Nanobody designs against a DUF479 domain-containing protein

Target, a DUF479 domain-containing protein from Roseimicrobium: MNWLAHVHLSPPDVEFQLGNLLADVLRREPRGVMGPSFEAGRCCHAAIDRFTDTHPIVHRSKMRIIPSHRRYAGILVDMFYDHFLAKNWEQFHESTLRDFTRQFQAEATSRRHQLPEDGADLIEYLVREDRLYSYRKLDGIEAALQRMSLRLTARWKKTVRMQDAVAPVRLHGEEMEKDFLEFFPELMAYVASGEWWSARSARDAA

Starting nanobody, numbered sequentially along the chain: DVQLQASGGGSVQAGGSLRLSCVASQNILQFLTLGWYRQVPGSQRERVALIIEDTPFYAGSVEGRFTISRDNAKNSIYLQMNNLKPEDSAVYYCRAFEDDDYWGQGTQVTVSS

Predicted complex (target, then binder):
């Protein structure tokens, strides 16, 4: 799942939301610096990714990616699922997508001075770009994929064009949208159960 | 491995200008974040300016006076520093970041009253 889903799946606690959202960019920060809600959010992020990456429905969606781009299927499905979350937002949240993203961005901005600088900078970037709200349209997803593709092209010295996978979804995305609508309630129930926290505690005791 | 070479520092009087350059050994398009940081001896390194993708950000103390830019064809990052003040005196470091974190060797800026 991408940024929008990680914020949505968090409780209405901005510290938890920030831990979940910023887990990758702040992975080198020592534990205990940010407090318990932030650390729980960081753990929740890892649990969401593990549950998603191993789920049969997600594998089915990955197989719907056009064959030429299937090597990027993980990234593509994560982005398309955030799009389908935004498109179907009213099924999964009481507030509108606009109100939810504005509320989160305001609360996150008010806490930016308590964040490590790399996390604060990413928050300011997301707010300035209205990035989470932009996922409601495939144009926002396409723009994000194009920027990621430029970076991967430069890194691998090989042409990457993940944005070319967007056109099939514009025309025939209904089956992947059905996959998302089947999957996301299962992910929500998993996160709400807290069993990912209990499993972590058992692992740490070993 | 990526090497960053910072240059363009020097001595200037208050109100003057300098342009810092940082040349990367690899294509800078691969990095999400490019930036300039500064450090006075005995203090923590502080952010001066950065670009996240194409969006620039500035410390409040330099906003309106400094401009960060990039030239992808030259694998270079720039910091144009105008209306310099004595408090801008520091070693300036360039940075390139996504998963891995790369720093330049630094270039000294000294602003006299």
């Amino acid at each position: 799942m991408n940024w929008l889903a990680h914020v949505h799946l968090s409780p209405p606690d901005v510290e938890f939301q920030l831990g979940n959202l910023l887990a990758d960019v702040l992975r080198r920060e020592p534990r205990g610096v940010m407090g318990p809600s932030f650390e729980a959010g960081r753990c929740c992020h890892a649990a969401i990714d593990r549950f998603t990456d191993t789920h049969p429905i997600v594998h089915r969606s990955k197989m719907r990616i056009i064959p030429s781009h299937r090597r990027y299927a993980g990234i593509l499905v994560d982005m398309f699922y955030d799009h389908f979350l935004a498109k179907n937002w009213e099924q999964f949240h009481e507030s509108t997508l606009r109100d939810f993203t504005r509320q989160f961005q305001a609360e996150a901005t008010s806490r930016r001075h308590q964040l490590p600088e790399d996390g604060a900078d990413l928050i300011e970037y997301l707010v300035r770009e209205d990035r989470l709200y932009s996922y409601r349209k495939l144009d926002g997803i396409e723009a994000a994929l194009q920027r990621m593709s430029l970076r991967l092209t430069a890194r691998w010295k090989k042409t990457v064009r993940m944005q070319d996978a967007v056109a099939p979804v514009r025309l025939h995305g209904e089956e992947m949208e059905k996959d998302f609508l089947e999957f996301f309630p299962e992910l929500m129930a998993y996160v709400a159960s807290g069993e990912w926290w209990s499993a972590r505690s058992a692992r740490d005791a070993a | 491995d990526v090497q960053l070479q910072a240059s363009g520092g020097g001595s200037v009087q208050a109100g003057g200008s300098l342009r810092l350059s940082c040349v990367a050994s690899q294509n800078i398009l691969q990095f999400l974040t490019l930036g300039w940081y500064r450090q006075v001896p005995g203090s923590q390194r502080e952010r001066v300016a950065l670009i996240i993708e194409d969006t620039p950000f500035y410390a409040g103390s330099v906003e309106g006076r400094f401009t960060i830019s990039r030239d992808n064809a030259k694998n270079s990052i720039y910091l144009q520093m105008n209306n310099l003040k004595p408090e801008d005196s520091a070693v300036y470091y360039c940075r390139a970041f996504e998963d891995d974190d790369y720093w330049g060797q630094g270039t000294q800026v000294t602003v006299s009253s």

All structures and binding effects here were predicted from modelled interfaces, and none was measured.

1. The binder with L50K and I52E was predicted to underperform the starting design by a wide margin. Both CDR2 residues had rested against the target's D121, and I52 also against Y125, but the mutant had no reliable pose. Two charges replaced a nonpolar patch, and partly burying them may have been costly, though this pair alone could not show which mattered.

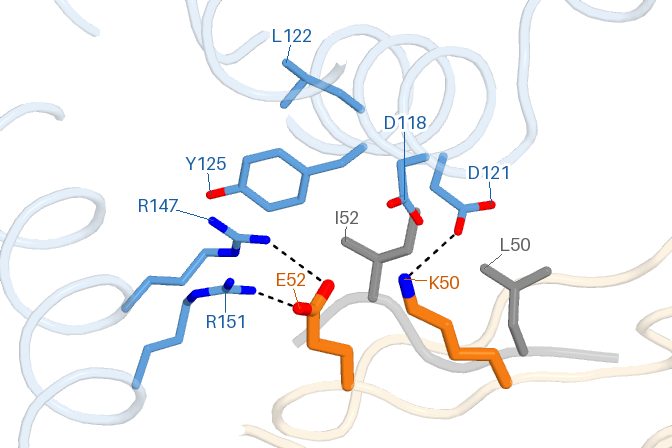
The L50K and I52E swaps near the target's D121, L122 and Y125, with old side chains in gray, new ones in orange and target residues in blue. These views use one predicted model apiece and draw its polar contacts as dashes; the text goes by what most predictions agree on, which may be fewer bonds.

2. The change was F97N, and the modelled hold on the target became far looser. F97, in CDR3, had only grazed the target's V25, R28 and D118, yet the mutant could not be placed with confidence. Such light contacts did not explain the loss, and the ring may instead have supported the loop's shape.

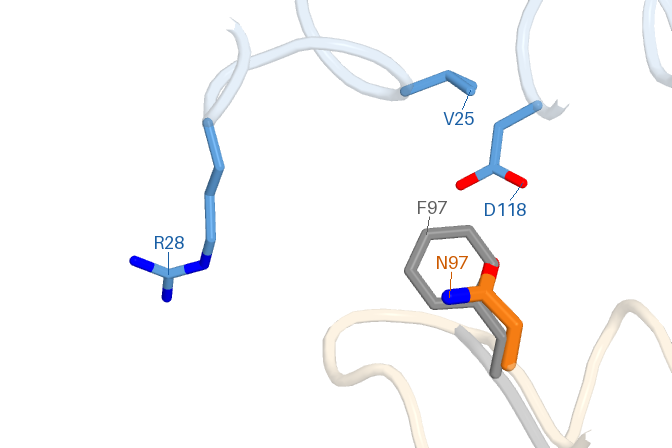
F97N beside the target's V25, R28 and D118.

3. With L32D and T55Y, predicted binding suffered badly. L32 in CDR1 had leaned on the target's R151, while T55 in CDR2 lay against Y125 and R128 and hydrogen-bonded to E129. No dependable pose emerged. Aspartate gave up nonpolar packing and tyrosine may have crowded a snug polar site, so either could have been responsible.

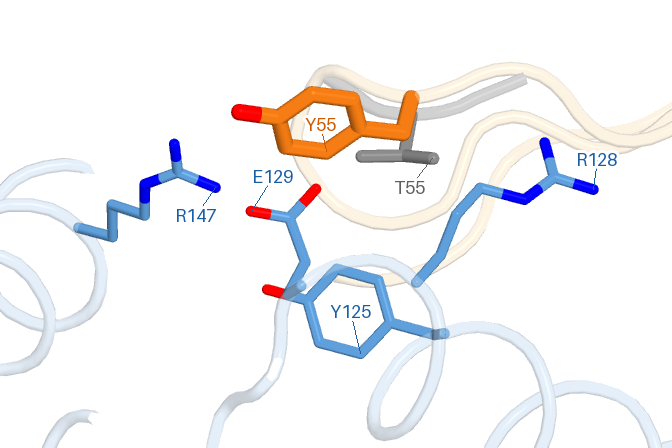
T55Y beside the target's Y125, R128 and E129.

4. What F57P and D99T did to this binder was lower its computed affinity sharply. F57 in CDR2 had covered the target's E124, Y125 and R128. D99 in CDR3 had formed salt bridges with R27 and R155, plus backbone hydrogen bonds to R27 and R28. The mutant's placement was uncertain. Proline removed the ring and constrained the backbone, while threonine removed the charge, and their effects could not be separated.

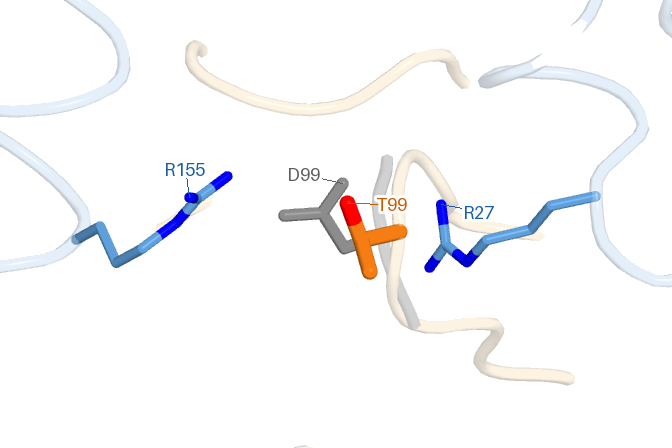
D99T beside the target's R27 and R155.

5. Here F57S alone lowered predicted binding steeply. The packing on the target's E124, Y125 and R128 gave way to an unsettled model. A small, polar serine probably could not cover the tyrosine ring and the hydrocarbon stretches of its charged neighbours.

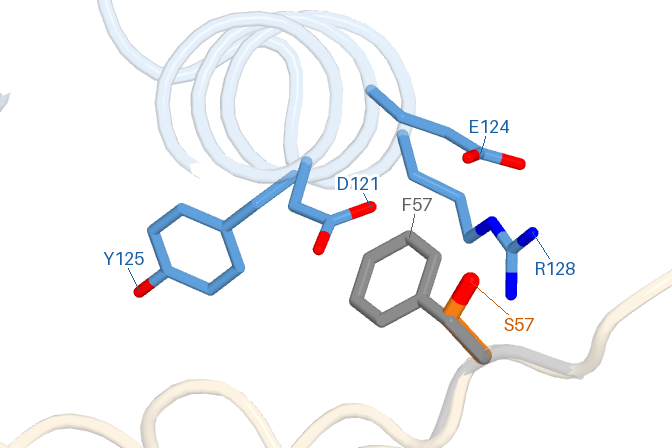
F57S beside the target's E124, Y125 and R128.

6. The binder with F31N and D99E was expected to fall far short of the incumbent, still the starting design. F31 in CDR1 had merely brushed the target's R151, and glutamate kept the charge with which D99 had paired with R27 and R155. Even so, no credible pose was found, and the old contacts offered little explanation.

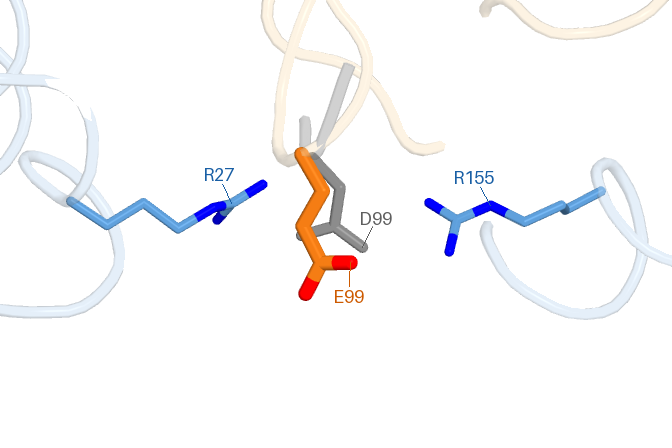
D99E beside the target's R27 and R155.

7. The swaps were E98Q and D99E, and the modelled hold was about as tight as before, so the incumbent stayed. In CDR3, Q98 kept only faint contact with the target's R151 and R155, where E98 had formed salt bridges. E99 retained the salt bridge to R27 and the backbone bond to R28, but lost the link to R155. These charge pairs therefore seemed dispensable, perhaps because water competes for exposed charges. Tolerance of E99 also cast suspicion on F31N in the previous mutant.

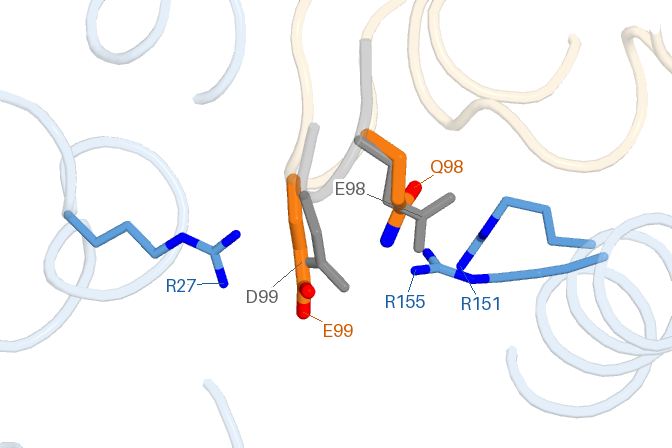
E98Q and D99E beside the target's R27, R151 and R155.

8. As for F57M, predicted binding suffered heavily. No trustworthy pose replaced the ring's contacts with the target's E124, Y125 and R128. Methionine is sizeable and nonpolar, so greasiness alone was evidently insufficient. Its flexible, unbranched chain may have fitted this surface poorly.

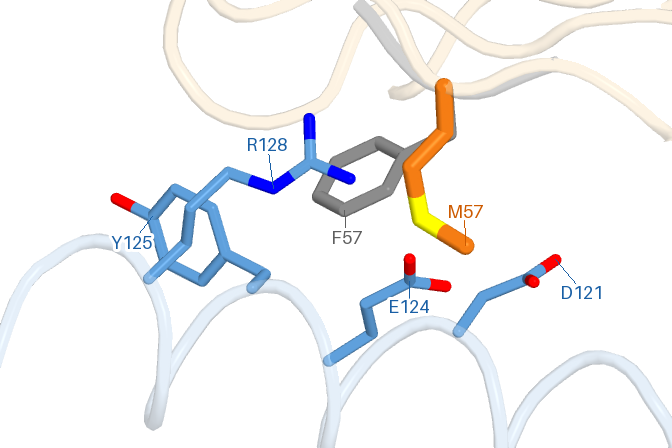
F57M beside the target's E124, Y125 and R128.

9. The effect of I52E on its own was a large drop in computed affinity. Isoleucine had sat against the target's D121 and Y125, and the glutamate mutant had no convincing pose. A carboxylate would plausibly repel D121 and pack poorly on the tyrosine. This swap was enough to account for the first mutant's result, leaving L50K unjudged.

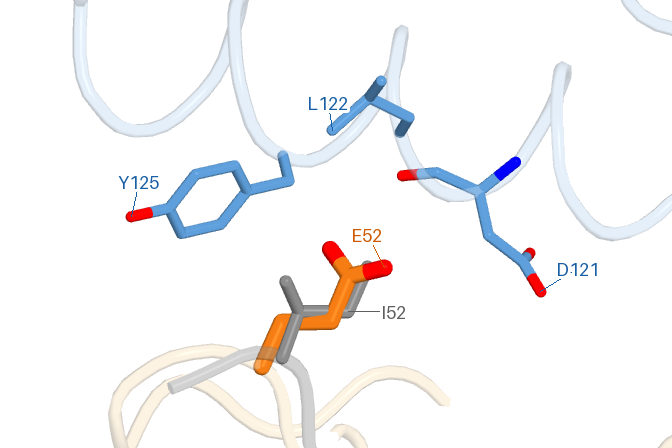
I52E beside the target's D121, L122 and Y125.

10. Here L50I and D99Q raised predicted binding, and the mutant became the incumbent. I50 packed against the target's D121 as leucine had. Q99 lost the aspartate's salt bridges and backbone bonds, only skimming R27 and R28. The contacts did not explain the gain, and neither swap could be credited alone, but position 99 apparently needed no negative charge.

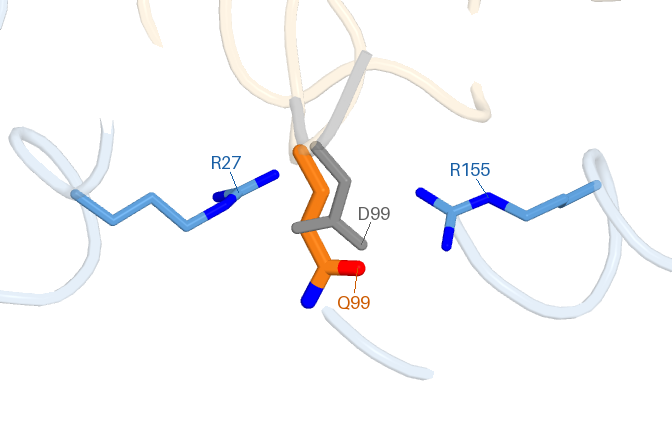
D99Q beside the target's R27 and R155.

11. The binder with L32P and Q99D was predicted to do far worse than the new incumbent. L32 had packed on the target's R151 and Q99 had lightly touched R27 and R28, but the mutant did not settle into a clear pose. Since aspartate at 99 had been compatible with the starting interface, proline was the likelier cause, perhaps by distorting CDR1 and losing the leucine's packing.

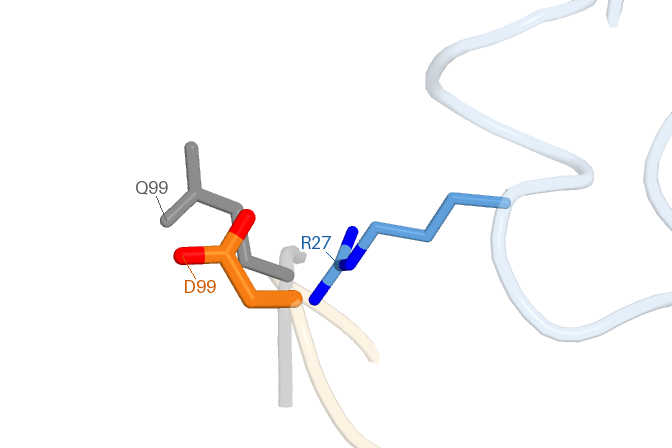
Q99D beside the target's R27.

12. The changes were L29A and F57L, and the modelled hold became far tighter, so both were carried forward. A29 in CDR1 grazed the target's L150, R151 and A154, just as leucine had. L57 kept the packing on E124, Y125 and R128. Elsewhere, the binder's E53 shifted its packing from the target's Y125 to R151, and Q99 gained a backbone hydrogen bond to R28, hinting at a small reseating. Neither swap was isolated, but leucine was accommodated where serine and methionine had not been, suggesting that position 57 favored a branched or ring-shaped hydrophobe.

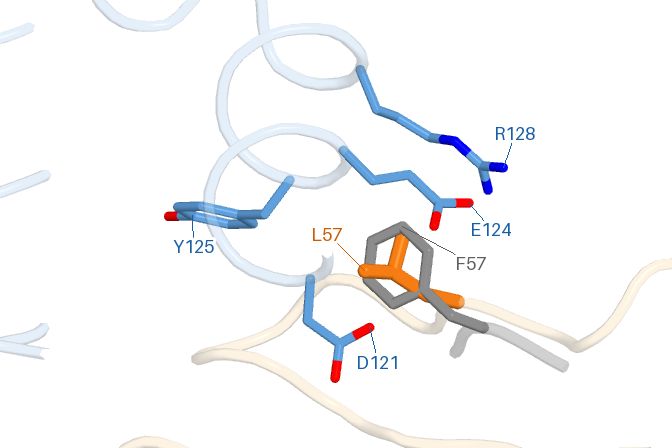
F57L beside the target's E124, Y125 and R128.

13. With L32F, predicted binding improved, and this mutant took over as incumbent. Phenylalanine kept the contact with the target's R151 and also reached L122, while the binder's E53 regained its packing on Y125. The larger ring probably filled nonpolar space that leucine had left open, and the gain could be assigned to this single swap.

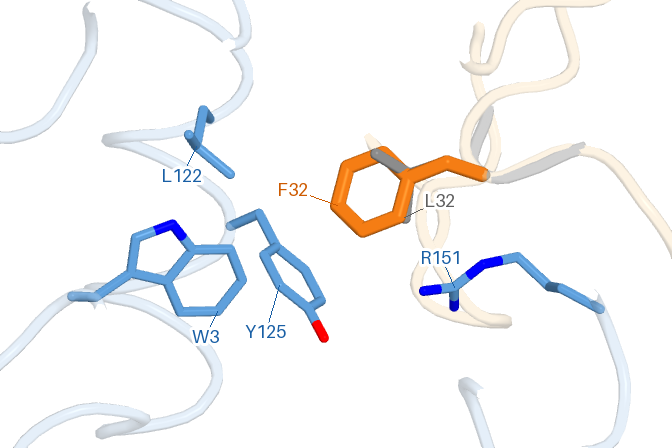
L32F among the target's W3, L122, Y125 and R151.

14. Together, F32Y and I50F cut computed affinity greatly. F32 had fitted against the target's L122 and R151, and I50 against D121, but the mutant's pose was unreliable. The added hydroxyl may have lacked room or a partner near L122, or the ring at 50 may have been too bulky.

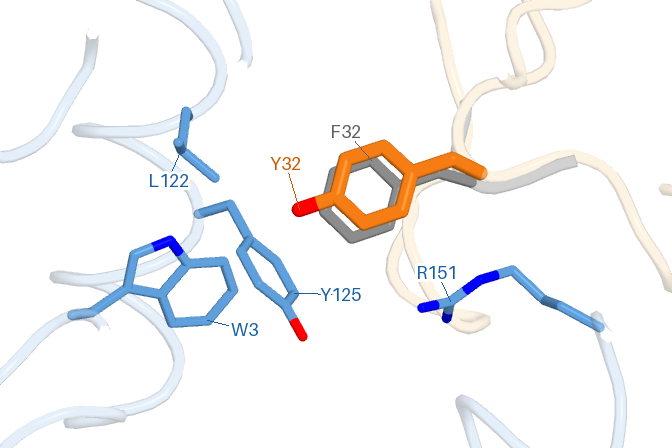
F32Y among the target's W3, L122, Y125 and R151.

15. Here A29L and F32P lowered predicted binding severely. A29 had made only slight contact with the target's L150, R151 and A154, whereas F32 had packed on L122 and R151. The model could not place the mutant firmly. Earlier incumbents had carried leucine at 29, so suspicion again fell mainly on proline at 32.

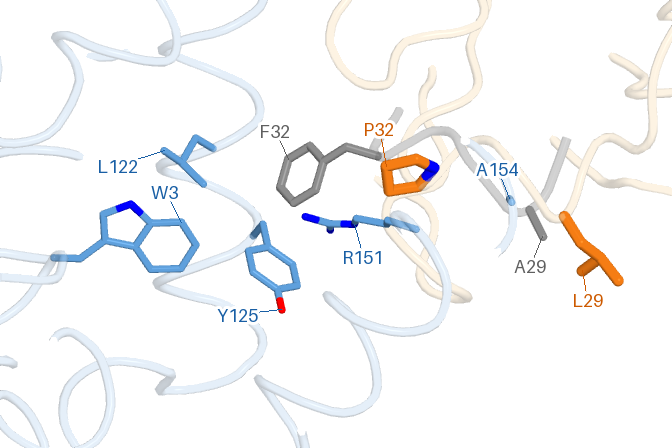
A29L and F32P near the target's L122, R151 and A154.

16. The binder with I52A was predicted to trail the incumbent by a long way. Isoleucine's packing on the target's D121 and Y125 was replaced by no clear pose. Alanine brought no charge, so, taken with I52E, the result suggested that this site needed nonpolar bulk.

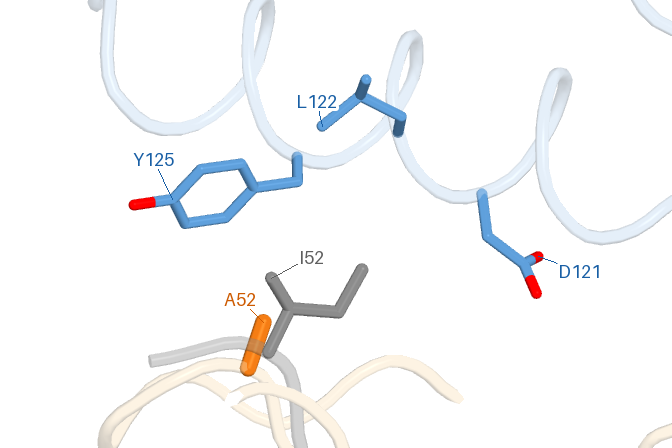
I52A beside the target's D121, L122 and Y125.

The best design overall was mutant 13, which carried L29A, L32F, L50I, F57L and D99Q. It had a confidently modelled interface and was predicted to bind far better than the start.

Final nanobody: DVQLQASGGGSVQAGGSLRLSCVASQNIAQFFTLGWYRQVPGSQRERVAIIIEDTPLYAGSVEGRFTISRDNAKNSIYLQMNNLKPEDSAVYYCRAFEQDDYWGQGTQVTVSS

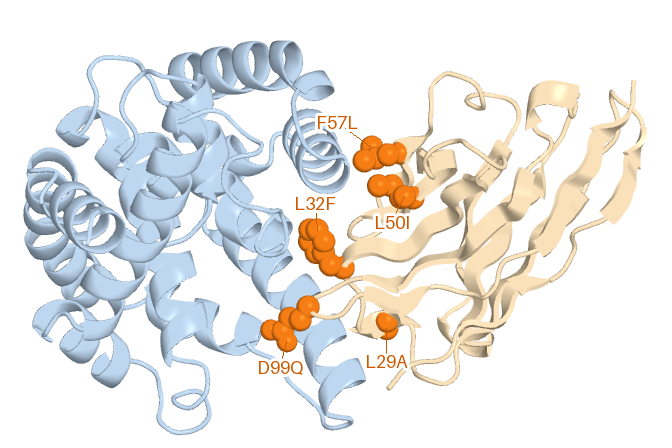
The whole final complex, with the target in pale blue, the binder in pale orange and side chains that differ from the start as orange spheres.

The predictions favored well-fitted nonpolar side chains against the target's helical stretch from D121 to R128. On the binder, that meant isoleucine at 52 against D121 and Y125, leucine or phenylalanine at 57 against E124 and Y125, and isoleucine or leucine at 50 against D121. Phenylalanine was favored at 32, spanning the target's L122 and R151. F97 was worth keeping despite its faint contacts, and probably F31 too.

Polar contacts surrounded this core. The binder's R47 paired with the target's D121 and E124, E53 with R147 and R151, R95 with D118, and D100 with R28, while T55 hydrogen-bonded to E129. None of these was tested alone. Positions 98 and 99 each tolerated neutral glutamine despite facing arginines.

The predictions argued against glutamate or alanine at 52, serine or methionine at 57, and asparagine at 97. Proline at 32 was also suspect, although it was only ever tried alongside another swap.